Q: What surface does the binder cover? The target is a polymerase nucleotidyl transferase domain-containing protein from the Bacteroidota/Chlorobiota group, and the binder is a nanobody.

Target sequence: MLLVEIAVDITGKIKDFVSELEKQNLHVEQVFLFGSYAKGTFNEWSDIDIAVVSNDFCGIRLFDKEKMIKAIAAIDFSLSPLPFRPEDFDESNLFVKEILETGIRII

Starting nanobody: QLQLVESGGGLVQAGGSLRLSCTASGSTLLMGWFRQGPGKEREFVASIKVSDGDTYYVDSVKGRFTISRDNAKNTLYLQMNSLKSEDTAVYYCAALPADLDSFRAHWGKGTRVTVSS

A model of the two together, with the target as the first chain:
Amino acid sequence: MLLVEIAVDITGKIKDFVSELEKQNLHVEQVFLFGSYAKGTFNEWSDIDIAVVSNDFCGIRLFDKEKMIKAIAAIDFSLSPLPFRPEDFDESNLFVKEILETGIRII
Amino acid sequence: QLQLVESGGGLVQAGGSLRLSCTASGSTLLMGWFRQGPGKEREFVASIKVSDGDTYYVDSVKGRFTISRDNAKNTLYLQMNSLKSEDTAVYYCAALPADLDSFRAHWGKGTRVTVSS
């Protein structure tokens, strides 16, 4: 499978996932692809790691992840979304800094 | 570590039925079935949200496949009726474990379904 074909497939899944979240009244400000897919080290069983930024997240990981379960269920279990409030998605967090420096912005 | 063991695959004639089972070794938030046909990418088939029993299906199986779960046995089922040759695939059980620190799906090894005409 060519890298261009893989990028189109993954981008499509991410956009479908975001559309599903928007149907549930969760407004998505940004999405970054990171991890093995952003680094090109993935295989067909790899998680699709994405950072999802929204003011509709409350900042409590349990509740924010639960808001996304229906979308994972409907689109692809390989999606591994990590929720962020916009004020928490900045370079002061070293993990977020790595995402901003090495990740691929999809939305 | 969450383990998933599928069973129930086999050879069946078109129009026939099969029931797949998947037993999980631990608590799950979400369970579902995916399939990979010859030369195709793995695709979503059906899922069930453990907490409320809400179900989701790909359009091509609606009305023919029914996903269900036995909470006491921690076992997921897929009833497949009116099978077609295009349903031929390896069917994978998948689950999102209750451990929200690791928001990652676990996958079974798969069970083969072959639909002959």

A: It covers a helical stretch of the target bearing K65, I69, I72 and A73, the following segment from F77 to P81, and a loop carrying W45 and D47. This is a largely hydrophobic surface with some charged residues. Numbering is sequential along each chain, with no antibody scheme. All structures and binding outcomes here are computed predictions, not measurements.

Q: How does the mutation D101->E fare?

A: It ranks higher than the start and becomes the running best. Both aspartate and glutamate form a salt bridge with target R61. The longer side chain may reach its partner more comfortably, though the contacts alone don't explain the gain.

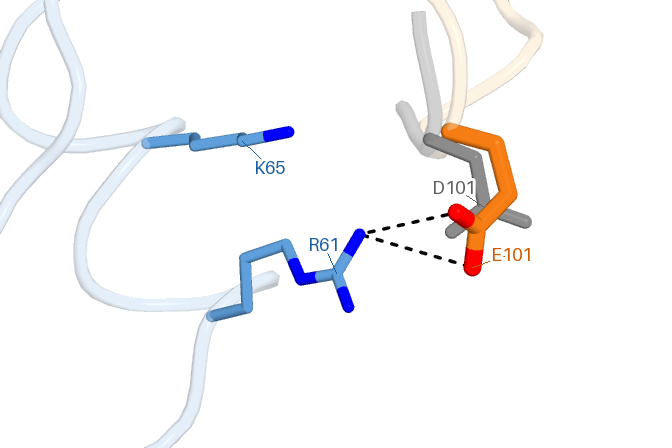
D101->E beside target R61 and K65, with the old side chain gray, the new one orange and target residues blue. These views use one predicted model apiece and draw its polar contacts as dashes; only those that persist from model to model count as bonds in the text.

Q: What about adding A98->P?

A: This is predicted to strengthen binding, so it is kept. Neither residue makes steady contact with the target, but binder E101 gains a backbone hydrogen bond to target K65. Proline restricts the backbone and may help hold this loop in a suitable shape.

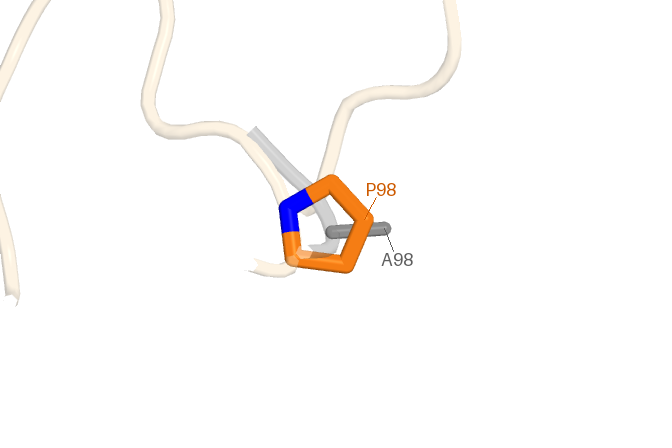
A98->P, with no target residue near enough to draw.

Q: And L29->Y + L30->H?

A: That candidate ranks far lower and is dropped. Binder L29 only grazes target I69, whereas L30 nestles against target I69, I72, A73 and F77. The variant has no reliable predicted pose. A polar histidine may suit that greasy patch poorly, but the two mutations aren't separated.

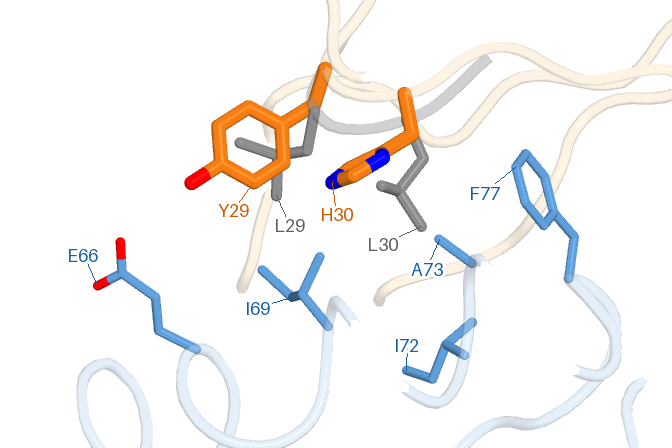
L29->Y + L30->H with target E66, I69, I72, A73 and F77.

Q: What does Y56->I do?

A: It is predicted to weaken binding greatly, so tyrosine stays. Both side chains lie against target A73 and A74. Elsewhere, binder K49 and D54 gain salt bridges to target E66 and K70, while binder L30 loses target I72. Replacing a flat ring with a branched side chain may shift the hydrophobic fit at a cost the new bridges don't repay.

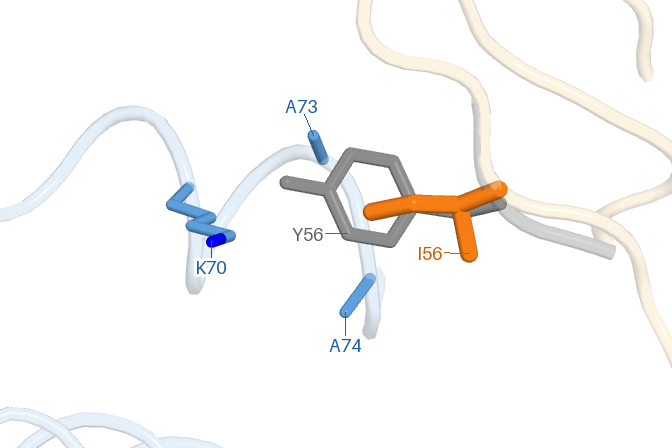
Y56->I near target K70, A73 and A74.

Q: How about S47->M?

A: It ranks far below the running best. Binder S47 hydrogen-bonds to the backbone of target A73 and touches target F77; with methionine, the nanobody cannot be placed confidently. Methionine lacks the hydroxyl for that bond and probably needs more room than there is.

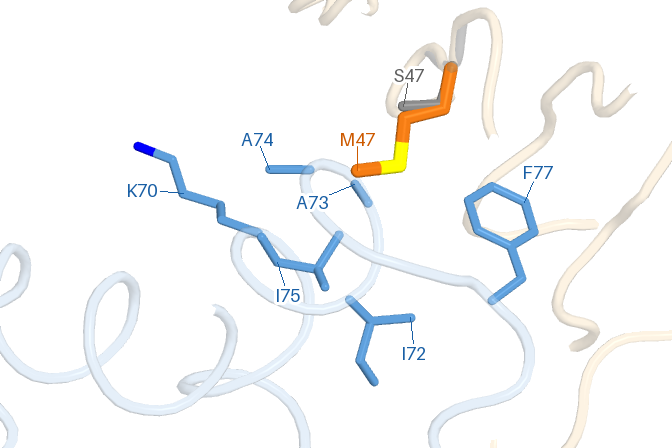
S47->M overlaid on the earlier design's pose, with target K70, I72, A73, A74, I75 and F77.

Q: What happens with G32->E?

A: Predicted binding weakens sharply. The binder's glycine just brushes target F77, and the variant's pose is uncertain. A plausible reading is that glutamate pushes both bulk and charge into a tight space beside that ring.

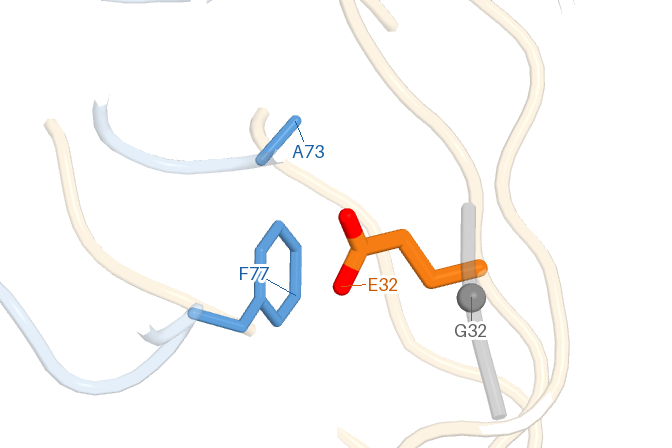
G32->E alongside target A73 and F77.

Q: Where does F103->L + R104->K land?

A: It ranks higher, and both mutations join the running best. Binder L103 keeps phenylalanine's contacts with target K65 and P81 but gives up I69 and I72. Binder K104 retains the salt bridge to target D47 without arginine's additional packing. Meanwhile binder L29 and L100 settle against target I69, and E101 replaces L100 against target L62. The smaller leucine may let its neighbours move in, though neither mutation can be credited alone.

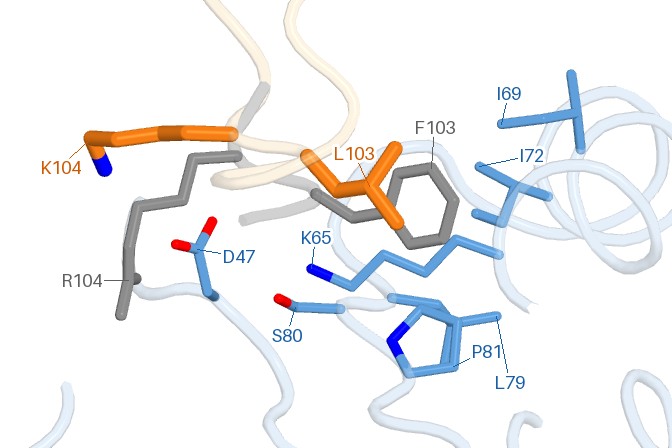
F103->L + R104->K with target D47, K65, I69, I72, L79, S80 and P81.

Q: And L30->K + Y56->N?

A: This pair ranks much lower and is discarded. Binder L30 and Y56 together cover target I69, I72, A73, A74 and F77, and no dependable pose emerges without them. Charged and polar replacements probably match that nonpolar surface badly, but their shares of the loss are unknown.

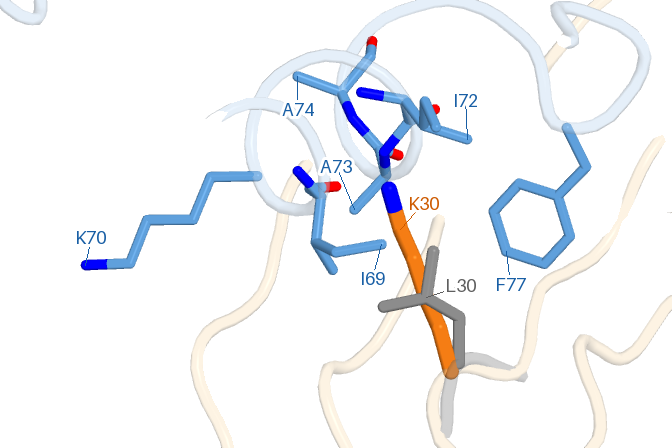
L30->K overlaid on the earlier design's pose, with target I69, I72, A73 and F77 among the residues drawn.

Q: What comes of M31->L?

A: The ranking is about the same, so methionine stays. Either side chain only skims target F77, which may be why this conservative swap matters little. Binder E101 loses its contact with target L62 at no evident cost.

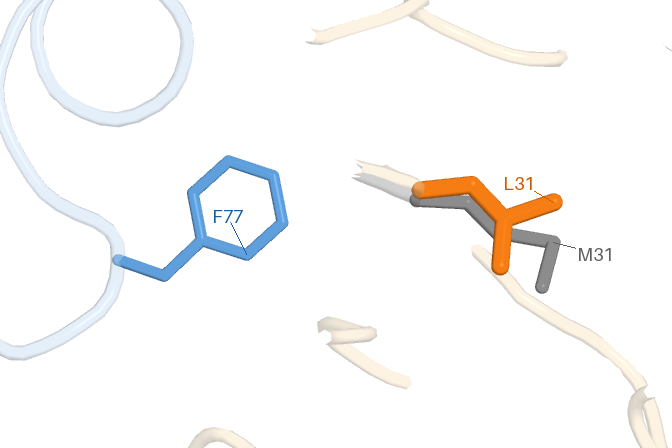
M31->L next to target F77.

Q: How does A95->V compare?

A: It is roughly level with the running best and isn't adopted. Valine, like alanine, hardly reaches target F77, so the extra bulk adds no useful contact. Binder E101 again lets go of target L62.

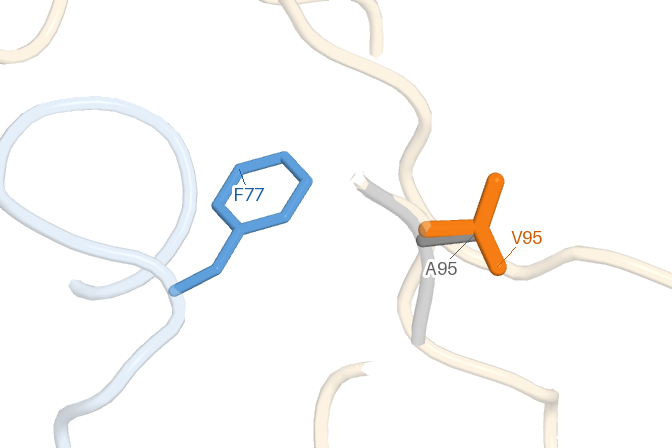
A95->V beside target F77.

Q: What about L30->A + L100->Q?

A: Together they are predicted to weaken binding substantially. Binder A30 still reaches target F77 but loses I69, I72 and A73. Binder L100 contacts target I69 and makes a backbone hydrogen bond to target K65, whereas Q100 merely grazes K65. New contacts appear, from binder Q36 to target E44 and binder L96 to target I72 and F77, while contacts with target A74 and L62 disappear. Thinner coverage of the helix is a likely cause, with either mutation or both responsible.

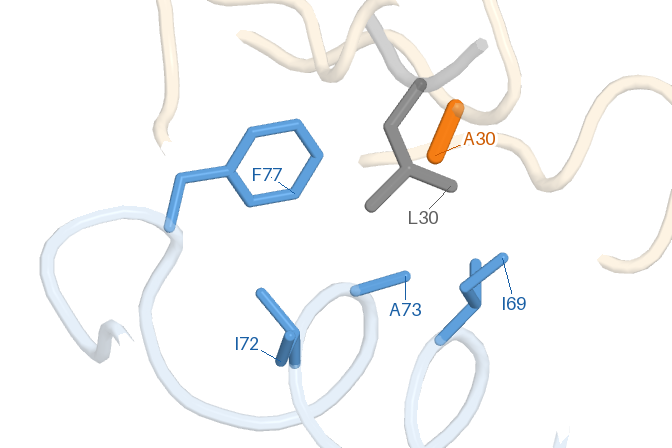
L30->A facing target I69, I72, A73 and F77.

Q: How does L103->F + A105->P do?

A: It ranks far lower. Binder L103 rests on target K65 and P81, and A105 on target F77, but the variant gives no trustworthy pose. Earlier designs accommodate F103, which casts suspicion on proline distorting the backbone, although this candidate doesn't isolate it.

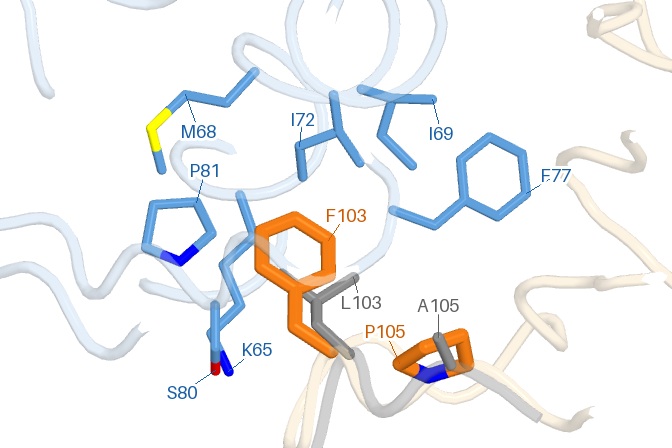
L103->F + A105->P with target K65, M68, I69, I72, F77, S80 and P81.

Q: And Y56->F?

A: Predicted binding is essentially unchanged, and Y56 remains. Phenylalanine keeps target A73 and A74 and adds K70, while binder K49 and D52 also gain contacts on that helix. Set beside the isoleucine result, this suggests that the ring matters and the hydroxyl is dispensable.

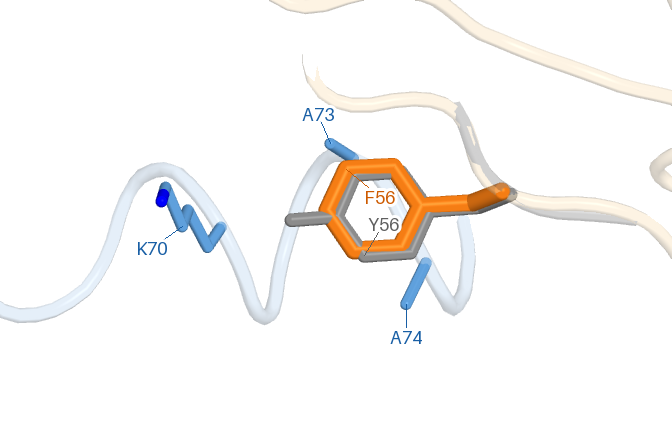
Y56->F near target K70, A73 and A74.

Q: What is the result for A105->D?

A: It is predicted to weaken binding severely. Alanine's methyl group sits against target F77, and with aspartate the complex has no clear arrangement. Burying a carboxylate against that hydrophobic ring is probably costly.

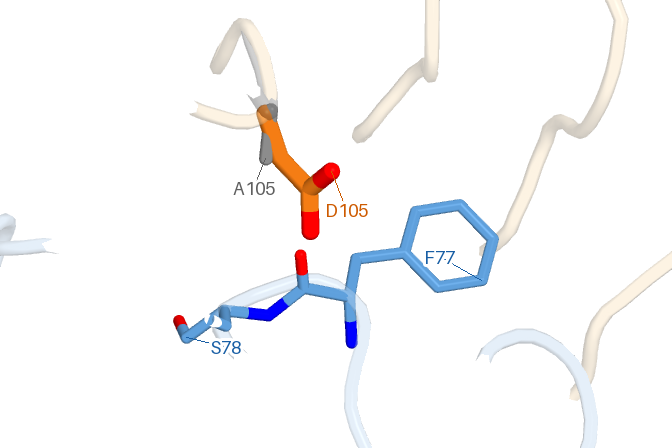
A105->D overlaid on the earlier design's pose, with target F77 and S78.

Q: How about L103->Y?

A: It ranks lower, so leucine stays. Tyrosine keeps target K65 and P81 and adds I69, I72 and S80, while binder E101 loses target L62. Touching more residues need not mean a better fit: the large ring may crowd its neighbours, or its hydroxyl may be awkward to bury.

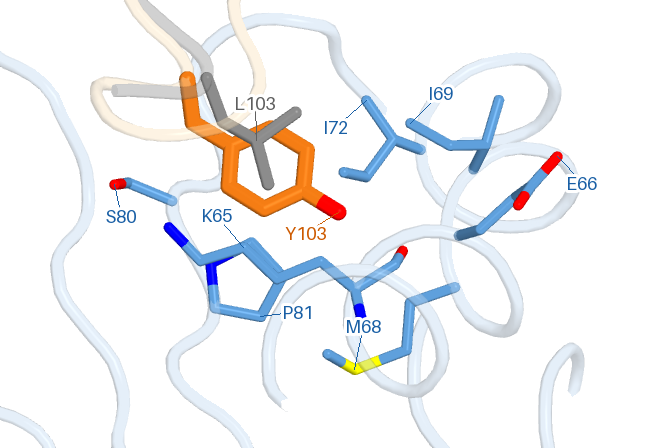
L103->Y among target K65, E66, M68, I69, I72, S80 and P81.

Q: What does S102->R + L103->M give?

A: The ranking hardly moves, and the running best stands. Binder S102 lightly touches target K65 and S80, and arginine brushes only S80. Methionine at 103 keeps target K65 but loses P81. Position 102 seems peripheral, and a flexible hydrophobic residue seems acceptable at 103, at least in this pairing.

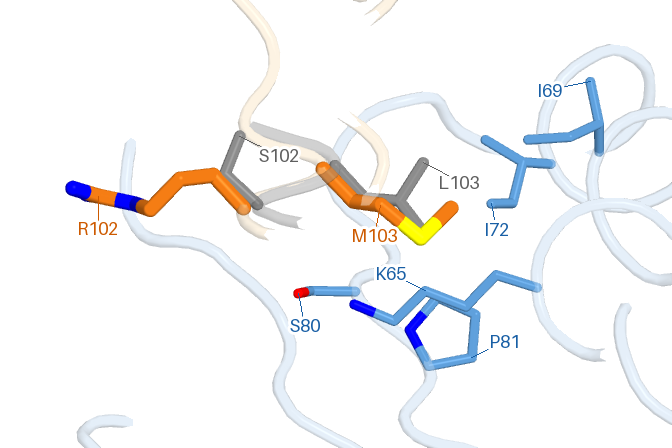
S102->R + L103->M with target K65, I69, I72, S80 and P81.

Q: Which design is best overall?

A: The one carrying A98->P + D101->E + F103->L + R104->K. It ranks far higher than the start, and its interface is confidently predicted.

Final sequence: QLQLVESGGGLVQAGGSLRLSCTASGSTLLMGWFRQGPGKEREFVASIKVSDGDTYYVDSVKGRFTISRDNAKNTLYLQMNSLKSEDTAVYYCAALPPDLESLKAHWGKGTRVTVSS

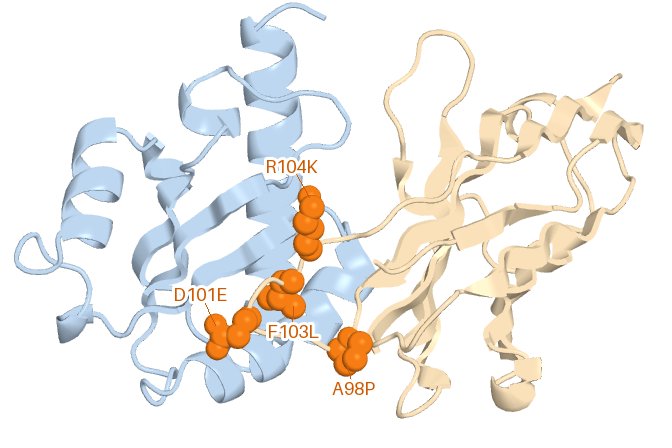
The whole final complex, target pale blue and binder pale orange, with side chains that differ from the start as orange spheres.

Q: So what does this target want from a binder?

A: The predictions favor a close, mostly nonpolar fit around target F77 and the adjacent helix. On the binder, that means leucine at 30, an aromatic ring at 56, and small residues at G32, S47 and A105, with the serine bonding to the target backbone. Binder F34 and A94 also meet target F77, and binder R42, Y92 and W107 cover target W45, though no candidate varies them.

In the binder's long loop, the predictions favor proline at 98, glutamate at 101 and an aliphatic side chain at 103, alongside L100 against target I69 and a positive charge at 104 facing target D47. They disfavor charge or much added bulk in the tight positions around target F77, and combinations that strip hydrophobic cover from the helix, even when new contacts appear elsewhere.